The target is a putative U5 small nuclear ribonucleoprotein helicase from Spirurina, possibly just one domain of it.

Target sequence: MAHVCLEKVLWCLQATELGRIASHFYCTYETMQTYNQLLKATATEIDLFRIFSMSAEFKHIMVREEEKLELQKLAEHVPVPIKESLEESSAKVNVLLQAYISQLKLEGFALQSDMVFISQSAGRLFRALFEIVLWRGWAHLAQVCDFL

Starting nanobody, numbered sequentially along the chain: QVQLVESGGGSVQAGGSLRLSCAASGRTSLIAVMAWFRQAPGKERENVAVIKWYDGNTYYAESVKGRFTISRDNAKNTVYLQMNSLKPEDTAVYYCAASLLEGRGEFGPEDADYWGQGTQVTVSS

Here is the predicted structure of the unmutated complex.
């Protein structure tokens, strides 16, 4: 009974805190589950951008065939390396977020539209990541999230 | 999600060789690291070999350097552990692990996002 109650209480506290962060920053529960599952103390800056790019808010963004060459060129100029395949939709999100941050010029209209959509969510999603990192006490990752 | 299935375990005499395979299925294009761990009875699970997916760099536990080789076949989404010059102390359950994050520092058990079921390796003298 006691050990089961403790595990149940810890589960409830985690769910309540994730729910608080999601509500405060207007993030879907699916996104918060993704962040909670993937985020680790050993995460690098590269990893943080990848986690962000897997947010549920961006699941409608897909790689268009005519965009592949432009995405490849943009990926060579972003400040944080893109390690995953550029055929992944999350890689496109990662590239476009970084292009926005770096003020890179885009030629494709659809790419520009996708980048604007990503940029409108980026601040609050990174703040949600920051709050999870603080909740877990990972000071080194908090510094990375704060700079963004 | 990613599923990992190990195969190739078994019994072998000291000095022999075995080759373990780990087949990944599901959303494998996002895998950043794959690794082999092992756990002997009464001991903690320990890292054996790691392969970083993007640059191909490999890392080995000191106890297996020169004897074990981790490799991959991207077309089959499979990672191998070639174990040569096996010793009785290599006896353990061997686990395949994968992570979607590259991470910093040594790849430990807490860094893994996915685990296989394990395959028994027994080395008799």
């Amino acid at each position: 009974m006691a050990h089961v109650c403790l595990e149940k209480v810890l589960w409830c506290l985690q769910a309540t805190e994730l729910g608080r962060i999601a509500s405060h920053f207007y993030c879907t529960y699916e996104t918060m589950q993704t962040y909670n599952q993937l985020l680790k103390a050993t995460a690098t800056e590269i990893d943080l951008f990848r986690i962000f790019s897997m947010s549920a808010e961006f699941k409608h963004i897909m790689v268009r065939e005519e965009e592949k060459l432009e995405l490849q060129k943009l990926a060579e100029h972003v400040p944080v390396p893109i390690k995953e395949s550029l055929e992944e939709s999350s890689a496109k999100v990662n590239v476009l977020l970084q292009a926005y941050i770096s003020q890179l010029k885009l030629e494709g209209f659809a790419l520009q539209s996708d980048m604007v959509f990503i940029s409108q969510s980026a601040g609050r999603l990174f703040r949600a990541l920051f709050e999870i990192v603080l909740w877990r006490g990972w000071a080194h990752l908090a510094q990375v999230c704060d700079f963004l | 999600q990613v599923q990992l299935v190990e195969s190739g375990g078994g019994s072998v005499q000291a000095g022999g060789s075995l080759r373990l395979s780990c087949a990944a299925s599901g959303r494998t294009s996002l895998i950043a690291v794959m690794a082999w761990f092992r756990q002997a009875p009464g001991k903690e699970r320990e890292n054996v070999a790691v392969i970083k997916w993007y640059d191909g760099n490999t890392y080995y536990a000191e106890s297996v350097k020169g004897r074990f080789t981790i490799s991959r076949d991207n077309a089959k989404n499979t990672v191998y552990l070639q174990m040569n010059s096996l010793k009785p102390e290599d006896t353990a359950v061997y686990y395949c692990a994968a992570s979607l994050l590259e991470g910093r520092g040594e790849f430990g058990p807490e860094d893994a996002d996915y685990w296989g079921q394990g395959t028994q390796v027994t080395v008799s003298s």

Every structure and binding outcome here is computed, and none is measured.

Problem: With Leu100→Val in CDR3, is the nanobody predicted to hold onto the target as well as before?

Solution: No, it is predicted to hold less well, so the starting design remains the template, the best design so far. Like leucine, valine rests against the target's Leu38 and hydrogen-bonds through its backbone to Arg50. The differences lie elsewhere. The binder's Leu101 trades the target's Ile51 for Lys40 and Ala43, and its Ser29 and Asp111 lose hydrogen bonds to the target's Glu88 and Thr42. A new salt bridge from binder Asp55 to target Lys83 apparently does not compensate.

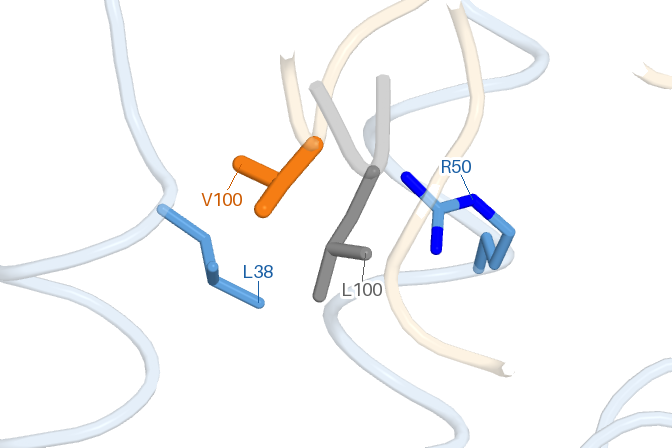
Leu100→Val beside the target's Leu38 and Arg50, with the old side chain gray, the new one orange and target residues blue. These views use one predicted model apiece and draw its polar contacts as dashes; the text goes by what most predictions agree on, which may be fewer bonds.

Problem: Would Leu100→Tyr and Asp113→Ser, both in CDR3, hurt how the binder sticks?

Solution: Yes, they are predicted to hurt badly, and no reliable complex emerges. Tyrosine may be too bulky beside the target's Leu38, and serine gives up Asp113's salt bridge to the target's Lys40. Either could be responsible.

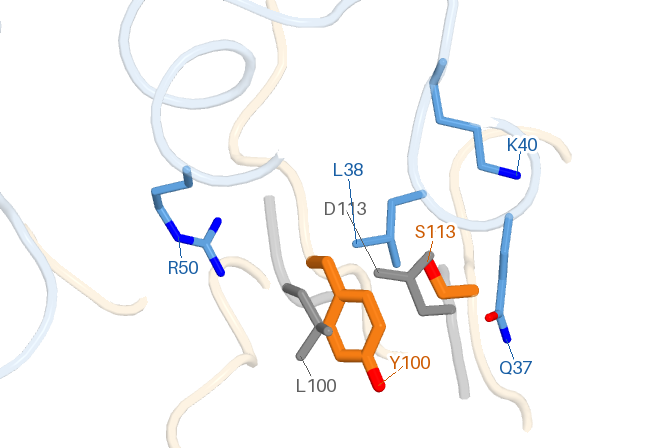
Leu100→Tyr and Asp113→Ser with the target's Gln37, Leu38, Lys40 and Arg50.

Problem: Is the nanobody a worse binder after Leu101→Glu and Glu102→Thr in CDR3?

Solution: Yes, it is predicted to bind far worse, and its position on the target becomes uncertain. Leu101 lies against the target's Asp47 and Ile51, so glutamate would bring a negative charge next to an acid and a hydrocarbon side chain. Threonine also cannot reproduce Glu102's salt bridge to the target's Lys83. The two effects cannot be separated here.

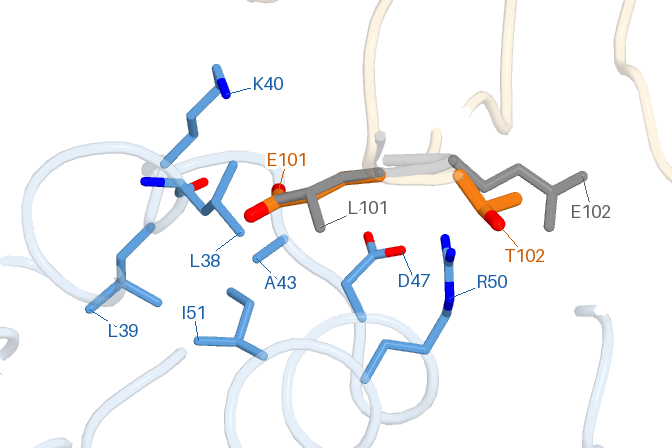
Leu101→Glu and Glu102→Thr, overlaid on the template's pose near the target's Asp47, Arg50 and Ile51.

Problem: Does Gly103→Thr in CDR3 reduce how well the binder holds on?

Solution: Yes, the predicted hold is greatly reduced, with no dependable docking. Gly103 hydrogen-bonds through its backbone to the target's Asp47. Glycine fits tight spaces and adopts backbone angles that branched threonine tolerates poorly, so the loop probably needs its small size or its flexibility.

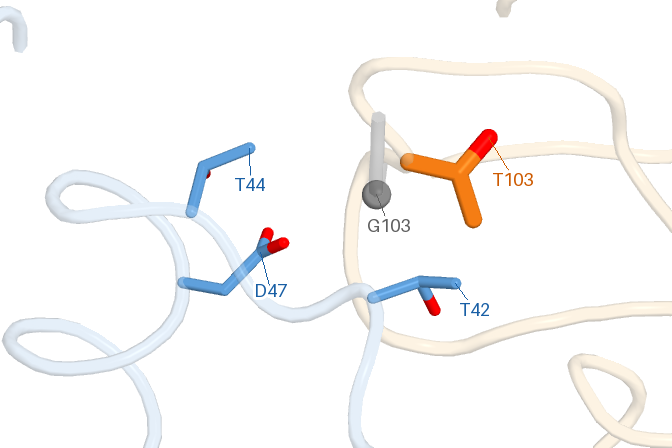
Gly103→Thr, overlaid on the template's pose near the target's Thr42, Thr44 and Asp47.

Problem: With Arg27→Tyr in CDR1 and Leu101→Ile in CDR3, does the binder hold on as well as before?

Solution: No, it is predicted to hold far less well, and no convincing arrangement is found. Arg27 has no lasting contact with the target, whereas Leu101 sits on the target's Asp47 and Ile51. Isoleucine stays hydrophobic but branches closer to the backbone, which might disturb this loop. This pair alone cannot assign the blame.

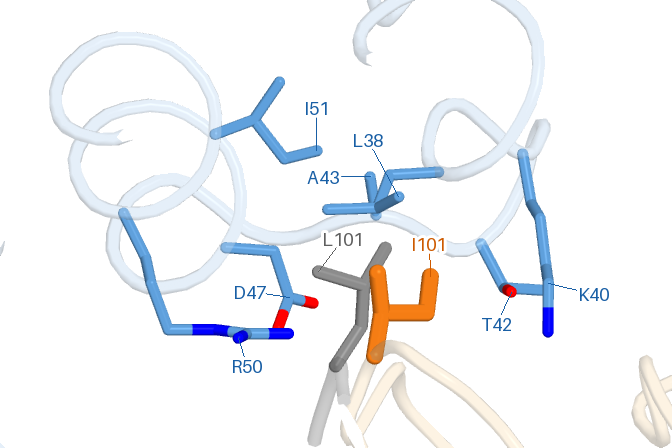
Leu101→Ile with the target's Lys40, Ala43, Asp47 and Ile51.

Problem: Would Ser29→Asp in CDR1 and Glu102→Lys in CDR3 hurt binding?

Solution: Yes, they are predicted to hurt severely, leaving the binding mode unresolved. Ser29 hydrogen-bonds to the target's Glu88, and Glu102 pairs with the target's Lys83. The replacements would put acid beside acid and base beside base, so repulsion at either site is plausible.

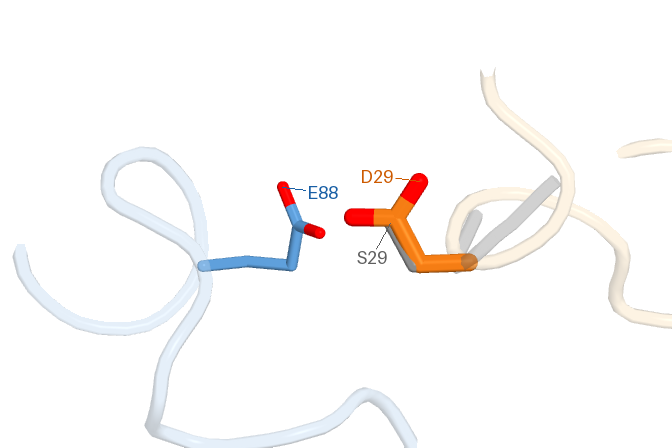
Ser29→Asp, overlaid on the template's pose beside the target's Glu88.

Problem: Is this a worse binder than the template after Arg27→Ala in CDR1 and Tyr54→Arg in CDR2?

Solution: Yes, far worse by prediction, with no trustworthy fit. Tyr54 hydrogen-bonds to the target's Arg50 and leans on its Lys83 and Glu84. Arginine removes the ring and brings positive charge toward two basic residues. That makes it the likelier cause, although an indirect role for Arg27 is not excluded.

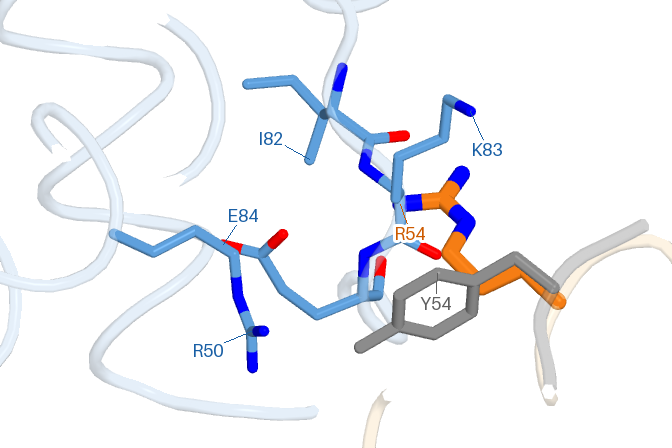
Tyr54→Arg, overlaid on the template's pose near the target's Arg50, Lys83 and Glu84.

Problem: Do Leu30→Tyr in CDR1 and Arg104→Asp in CDR3 loosen the binder's hold?

Solution: Yes, the predicted hold is much looser, and the binder finds no settled position. Leu30 nestles against the target's Met54 and Glu88, with a backbone hydrogen bond to Arg50, and a tyrosine ring may not fit there. Arg104 touches the target's Thr42 and Thr44 and hydrogen-bonds to Thr42, Ala43 and His140. Aspartate lacks its reach, but neither replacement is isolated.

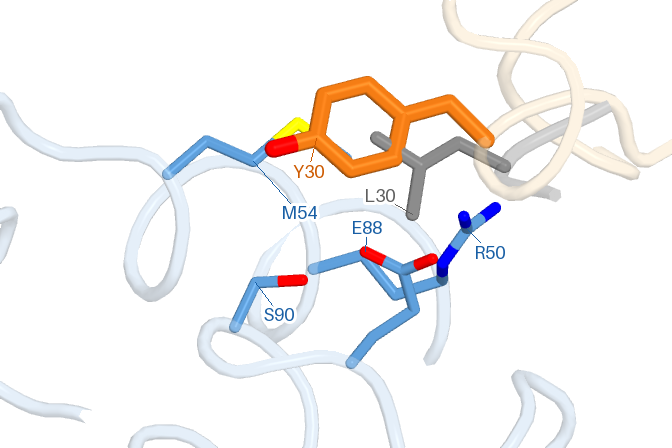
Leu30→Tyr, overlaid on the template's pose near the target's Arg50, Met54, Glu88 and Ser90.

Problem: With Leu30→Phe in CDR1, plus Arg104→Lys and Asp111→Asn in CDR3, does the binder hold on as well as before?

Solution: No, it is predicted to hold far less well, again without a credible complex. Lysine keeps Arg104's charge, and asparagine could in principle keep Asp111's hydrogen bond to the target's Thr42. This step and the previous one both put a ring at binder position 30, which suggests crowding near the target's Met54 without proving it.

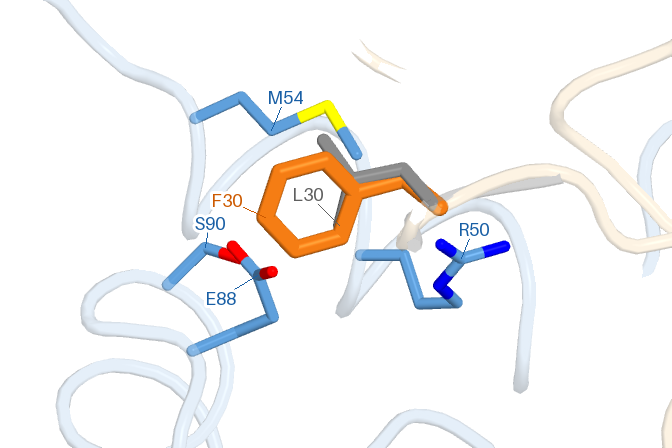
Leu30→Phe, overlaid on the template's pose near the target's Arg50, Met54, Glu88 and Ser90.

Problem: Would Ser29→Met in CDR1 hurt how the binder sticks?

Solution: Yes, it is predicted to hurt greatly, and the docking becomes unreliable. Methionine is longer than serine and has no hydroxyl to offer the target's Glu88. Since this is the only replacement, the site appears to want a small hydrogen-bond donor.

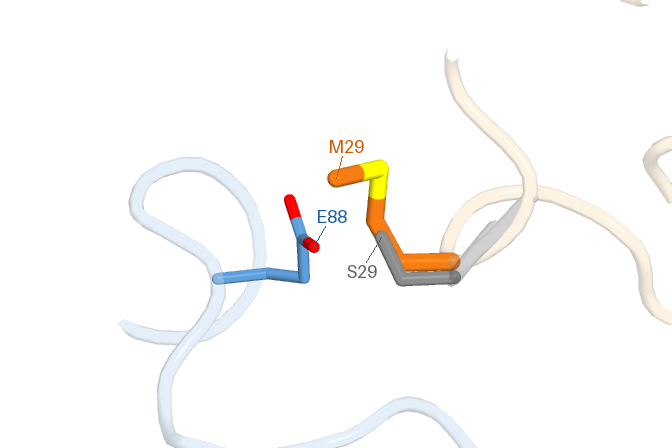
Ser29→Met, overlaid on the template's pose beside the target's Glu88.

Problem: Is the nanobody a worse binder after Tyr54→Phe in CDR2?

Solution: No, it is predicted to bind better, and this variant becomes the template. Removing the hydroxyl ends the hydrogen bond to the target's Arg50, but the ring now lies against Arg50 as well as Lys83 and Glu84. The binder's Glu102 also loses its salt bridge to the target's Lys83. Ring contact with these long side chains seems to matter more than either polar link.

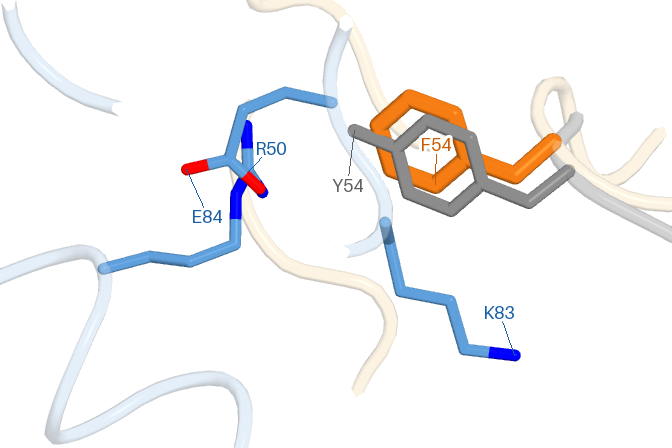
Tyr54→Phe with the target's Arg50, Lys83 and Glu84.

Problem: On the Phe54 template, does Leu101→Ile in CDR3 reduce the binder's hold?

Solution: Yes, the predicted hold drops sharply, and no clear binding mode remains. Leucine's fit against the target's Asp47 and Ile51 is evidently sensitive to shape, since moving one methyl group is enough to upset it in this template. The contacts do not show why.

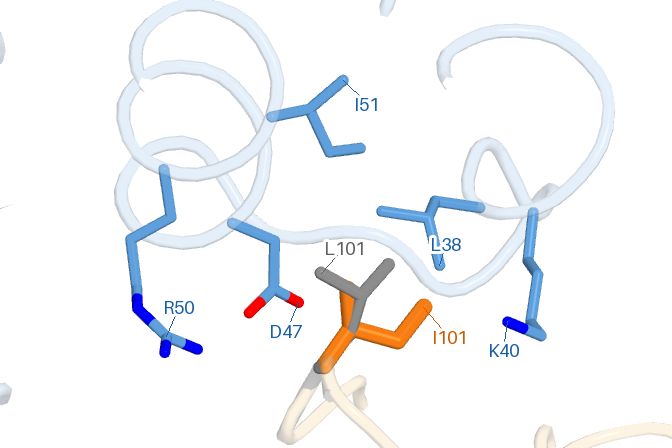
Leu101→Ile, overlaid on the template's pose near the target's Lys40, Asp47 and Ile51.

Problem: With Ser29→Gly in CDR1 and Leu100→Trp in CDR3, does the binder hold on as well as the template?

Solution: No, it is predicted to hold far less well and cannot be placed with confidence. Glycine removes the hydroxyl facing the target's Glu88, while tryptophan brings a large double ring to the space beside the target's Leu38. Both are plausible liabilities.

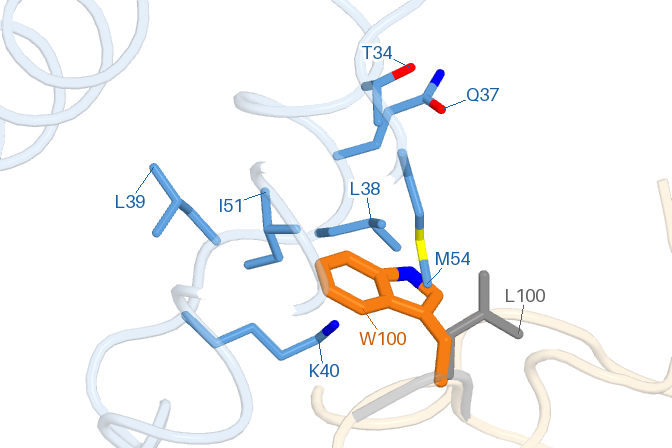
Leu100→Trp, overlaid on the template's pose near the target's Gln37, Leu38, Ile51 and Met54.

Problem: Would Ser99→Asp in CDR3 hurt binding?

Solution: Yes, it is predicted to hurt, so the template keeps its serine. Ser99 only grazes the target's Lys40, whereas aspartate forms a salt bridge with it. That looks favorable, and the contacts do not explain the decline. In general, a new ion pair need not repay the cost of pulling its charges away from water.

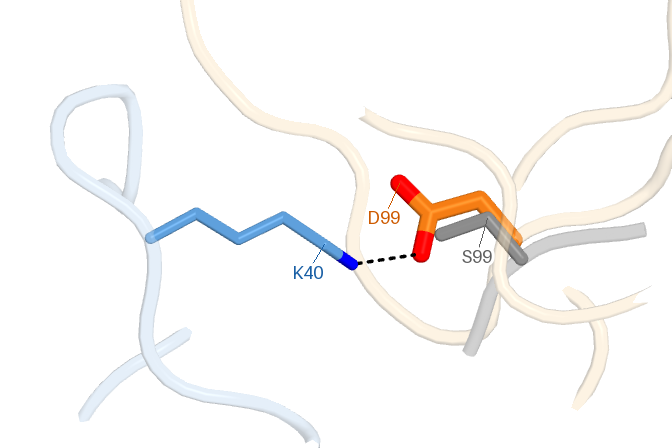
Ser99→Asp with the target's Lys40.

Problem: Is the nanobody a worse binder after Ser99→Asp and Leu101→Ile together?

Solution: No, it is predicted to bind better, and both replacements enter the template. Asp99 again pairs with the target's Lys40. Ile101 keeps leucine's contacts with the target's Asp47 and Ile51 and adds Lys40 and Ala43. Each replacement alone is a setback on the same template, so the gain belongs to the pair. Perhaps the salt bridge holds the lysine and the loop in an arrangement that isoleucine fits.

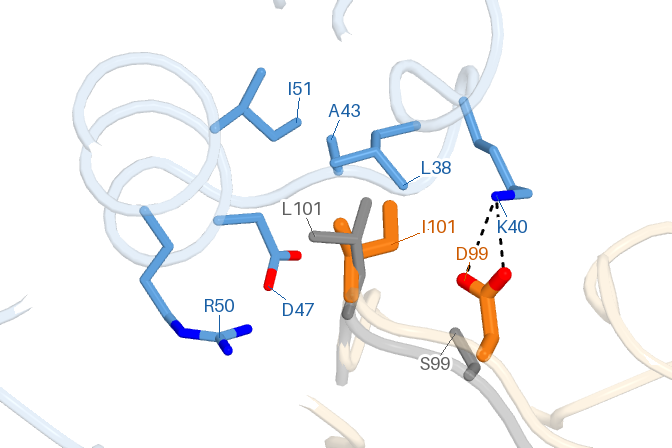
Ser99→Asp and Leu101→Ile with the target's Lys40, Ala43, Asp47 and Ile51.

Problem: On this new template, does Leu100→Trp in CDR3 weaken the hold?

Solution: Yes, the predicted hold is far weaker, and leucine stays. Tryptophan keeps the contact with the target's Leu38 and the backbone bond to Arg50. However, the binder's Ile101 leaves the target's Ile51, and its Ser29 and Tyr114 lose hydrogen bonds to the target's Glu88 and Gln37. Salt bridges from binder Asp55 and Glu102 to target Lys83, and closer contact between Asp99 and Lys40, do not rescue it. Valine causes some of the same losses, suggesting that leucine's size keeps the surrounding interface aligned.

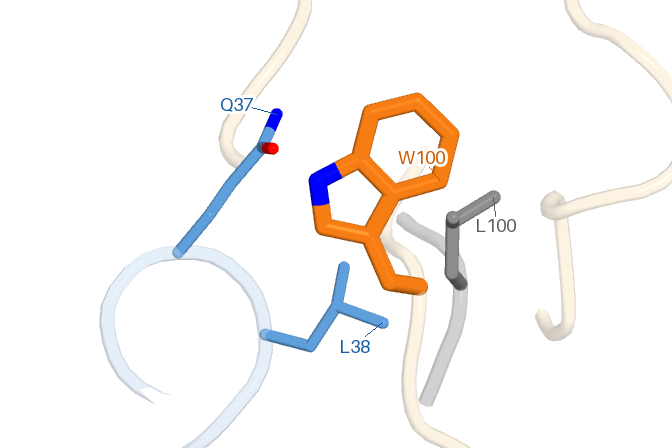
Leu100→Trp with the target's Gln37 and Leu38.

Problem: With Arg104→Asp, Phe107→His and Asp113→Thr in CDR3, does the binder hold on as well as before?

Solution: Yes, and it is predicted to hold even better, so all three are kept. In the template, Arg104's only steady partner is now the target's Thr42, and aspartate preserves both that contact and the backbone-to-backbone hydrogen bond. Neither residue at binder position 107 touches the target consistently. Thr113 exchanges a salt bridge with the target's Lys40 for a hydrogen bond and also rests against Gln37.

Elsewhere, the binder's Asp111 gains contact and a backbone bond with the target's Lys40, and its Leu30 settles against Glu88, while its Tyr114 loses the bond to Gln37. The closer fit around Lys40 may explain the gain, but no single replacement can take the credit.

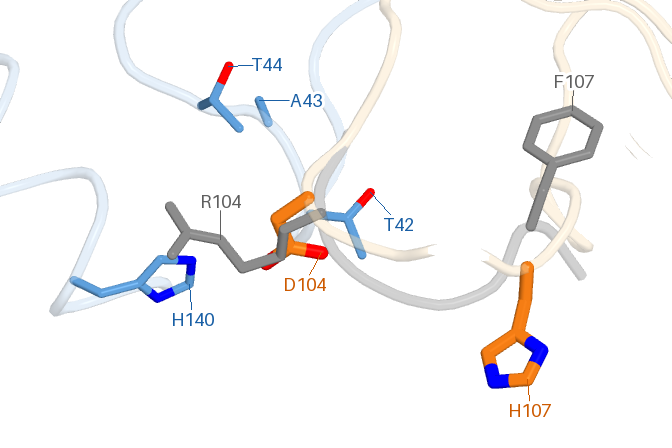
Arg104→Asp and Phe107→His with the target's Thr42, Ala43, Thr44 and His140.

This variant is the best overall, with a confidently modelled interface and predicted binding far better than the starting design's. It carries Tyr54→Phe, Ser99→Asp, Leu101→Ile, Arg104→Asp, Phe107→His and Asp113→Thr.

Final sequence: QVQLVESGGGSVQAGGSLRLSCAASGRTSLIAVMAWFRQAPGKERENVAVIKWFDGNTYYAESVKGRFTISRDNAKNTVYLQMNSLKPEDTAVYYCAADLIEGDGEHGPEDATYWGQGTQVTVSS

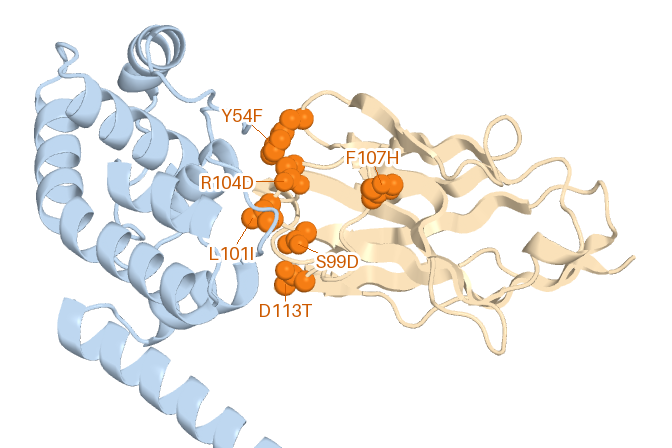
The whole final complex, with the target pale blue, the binder pale orange and side chains that differ from the start shown as orange spheres.

What does this target want from a binder? The predictions favor a closely fitted CDR3, with Leu100 against the target's Leu38 and Met54, and Ile101, accompanied by Asp99, against Lys40, Ala43, Asp47 and Ile51. The binder's Asp99, Asp111 and Thr113 surround the target's Lys40. Backbone hydrogen bonds run from binder positions 30 and 100 to the target's Arg50, from 102 and 103 to Asp47, and from 104 to Thr42. Glycine is favored at 103, while 104 need not be positively charged.

Outside CDR3, the predictions favor a small hydrogen-bond donor at binder position 29 facing the target's Glu88, leucine at 30 against Met54, and a phenyl ring at 54 against Arg50, Lys83 and Glu84. They argue against shrinking or enlarging Leu100, adding bulk at 29 or 103, and introducing Asp99 or Ile101 alone. Less certainly, since these come only from combined replacements, they disfavor rings at 30 and charges placed beside like charges on the target.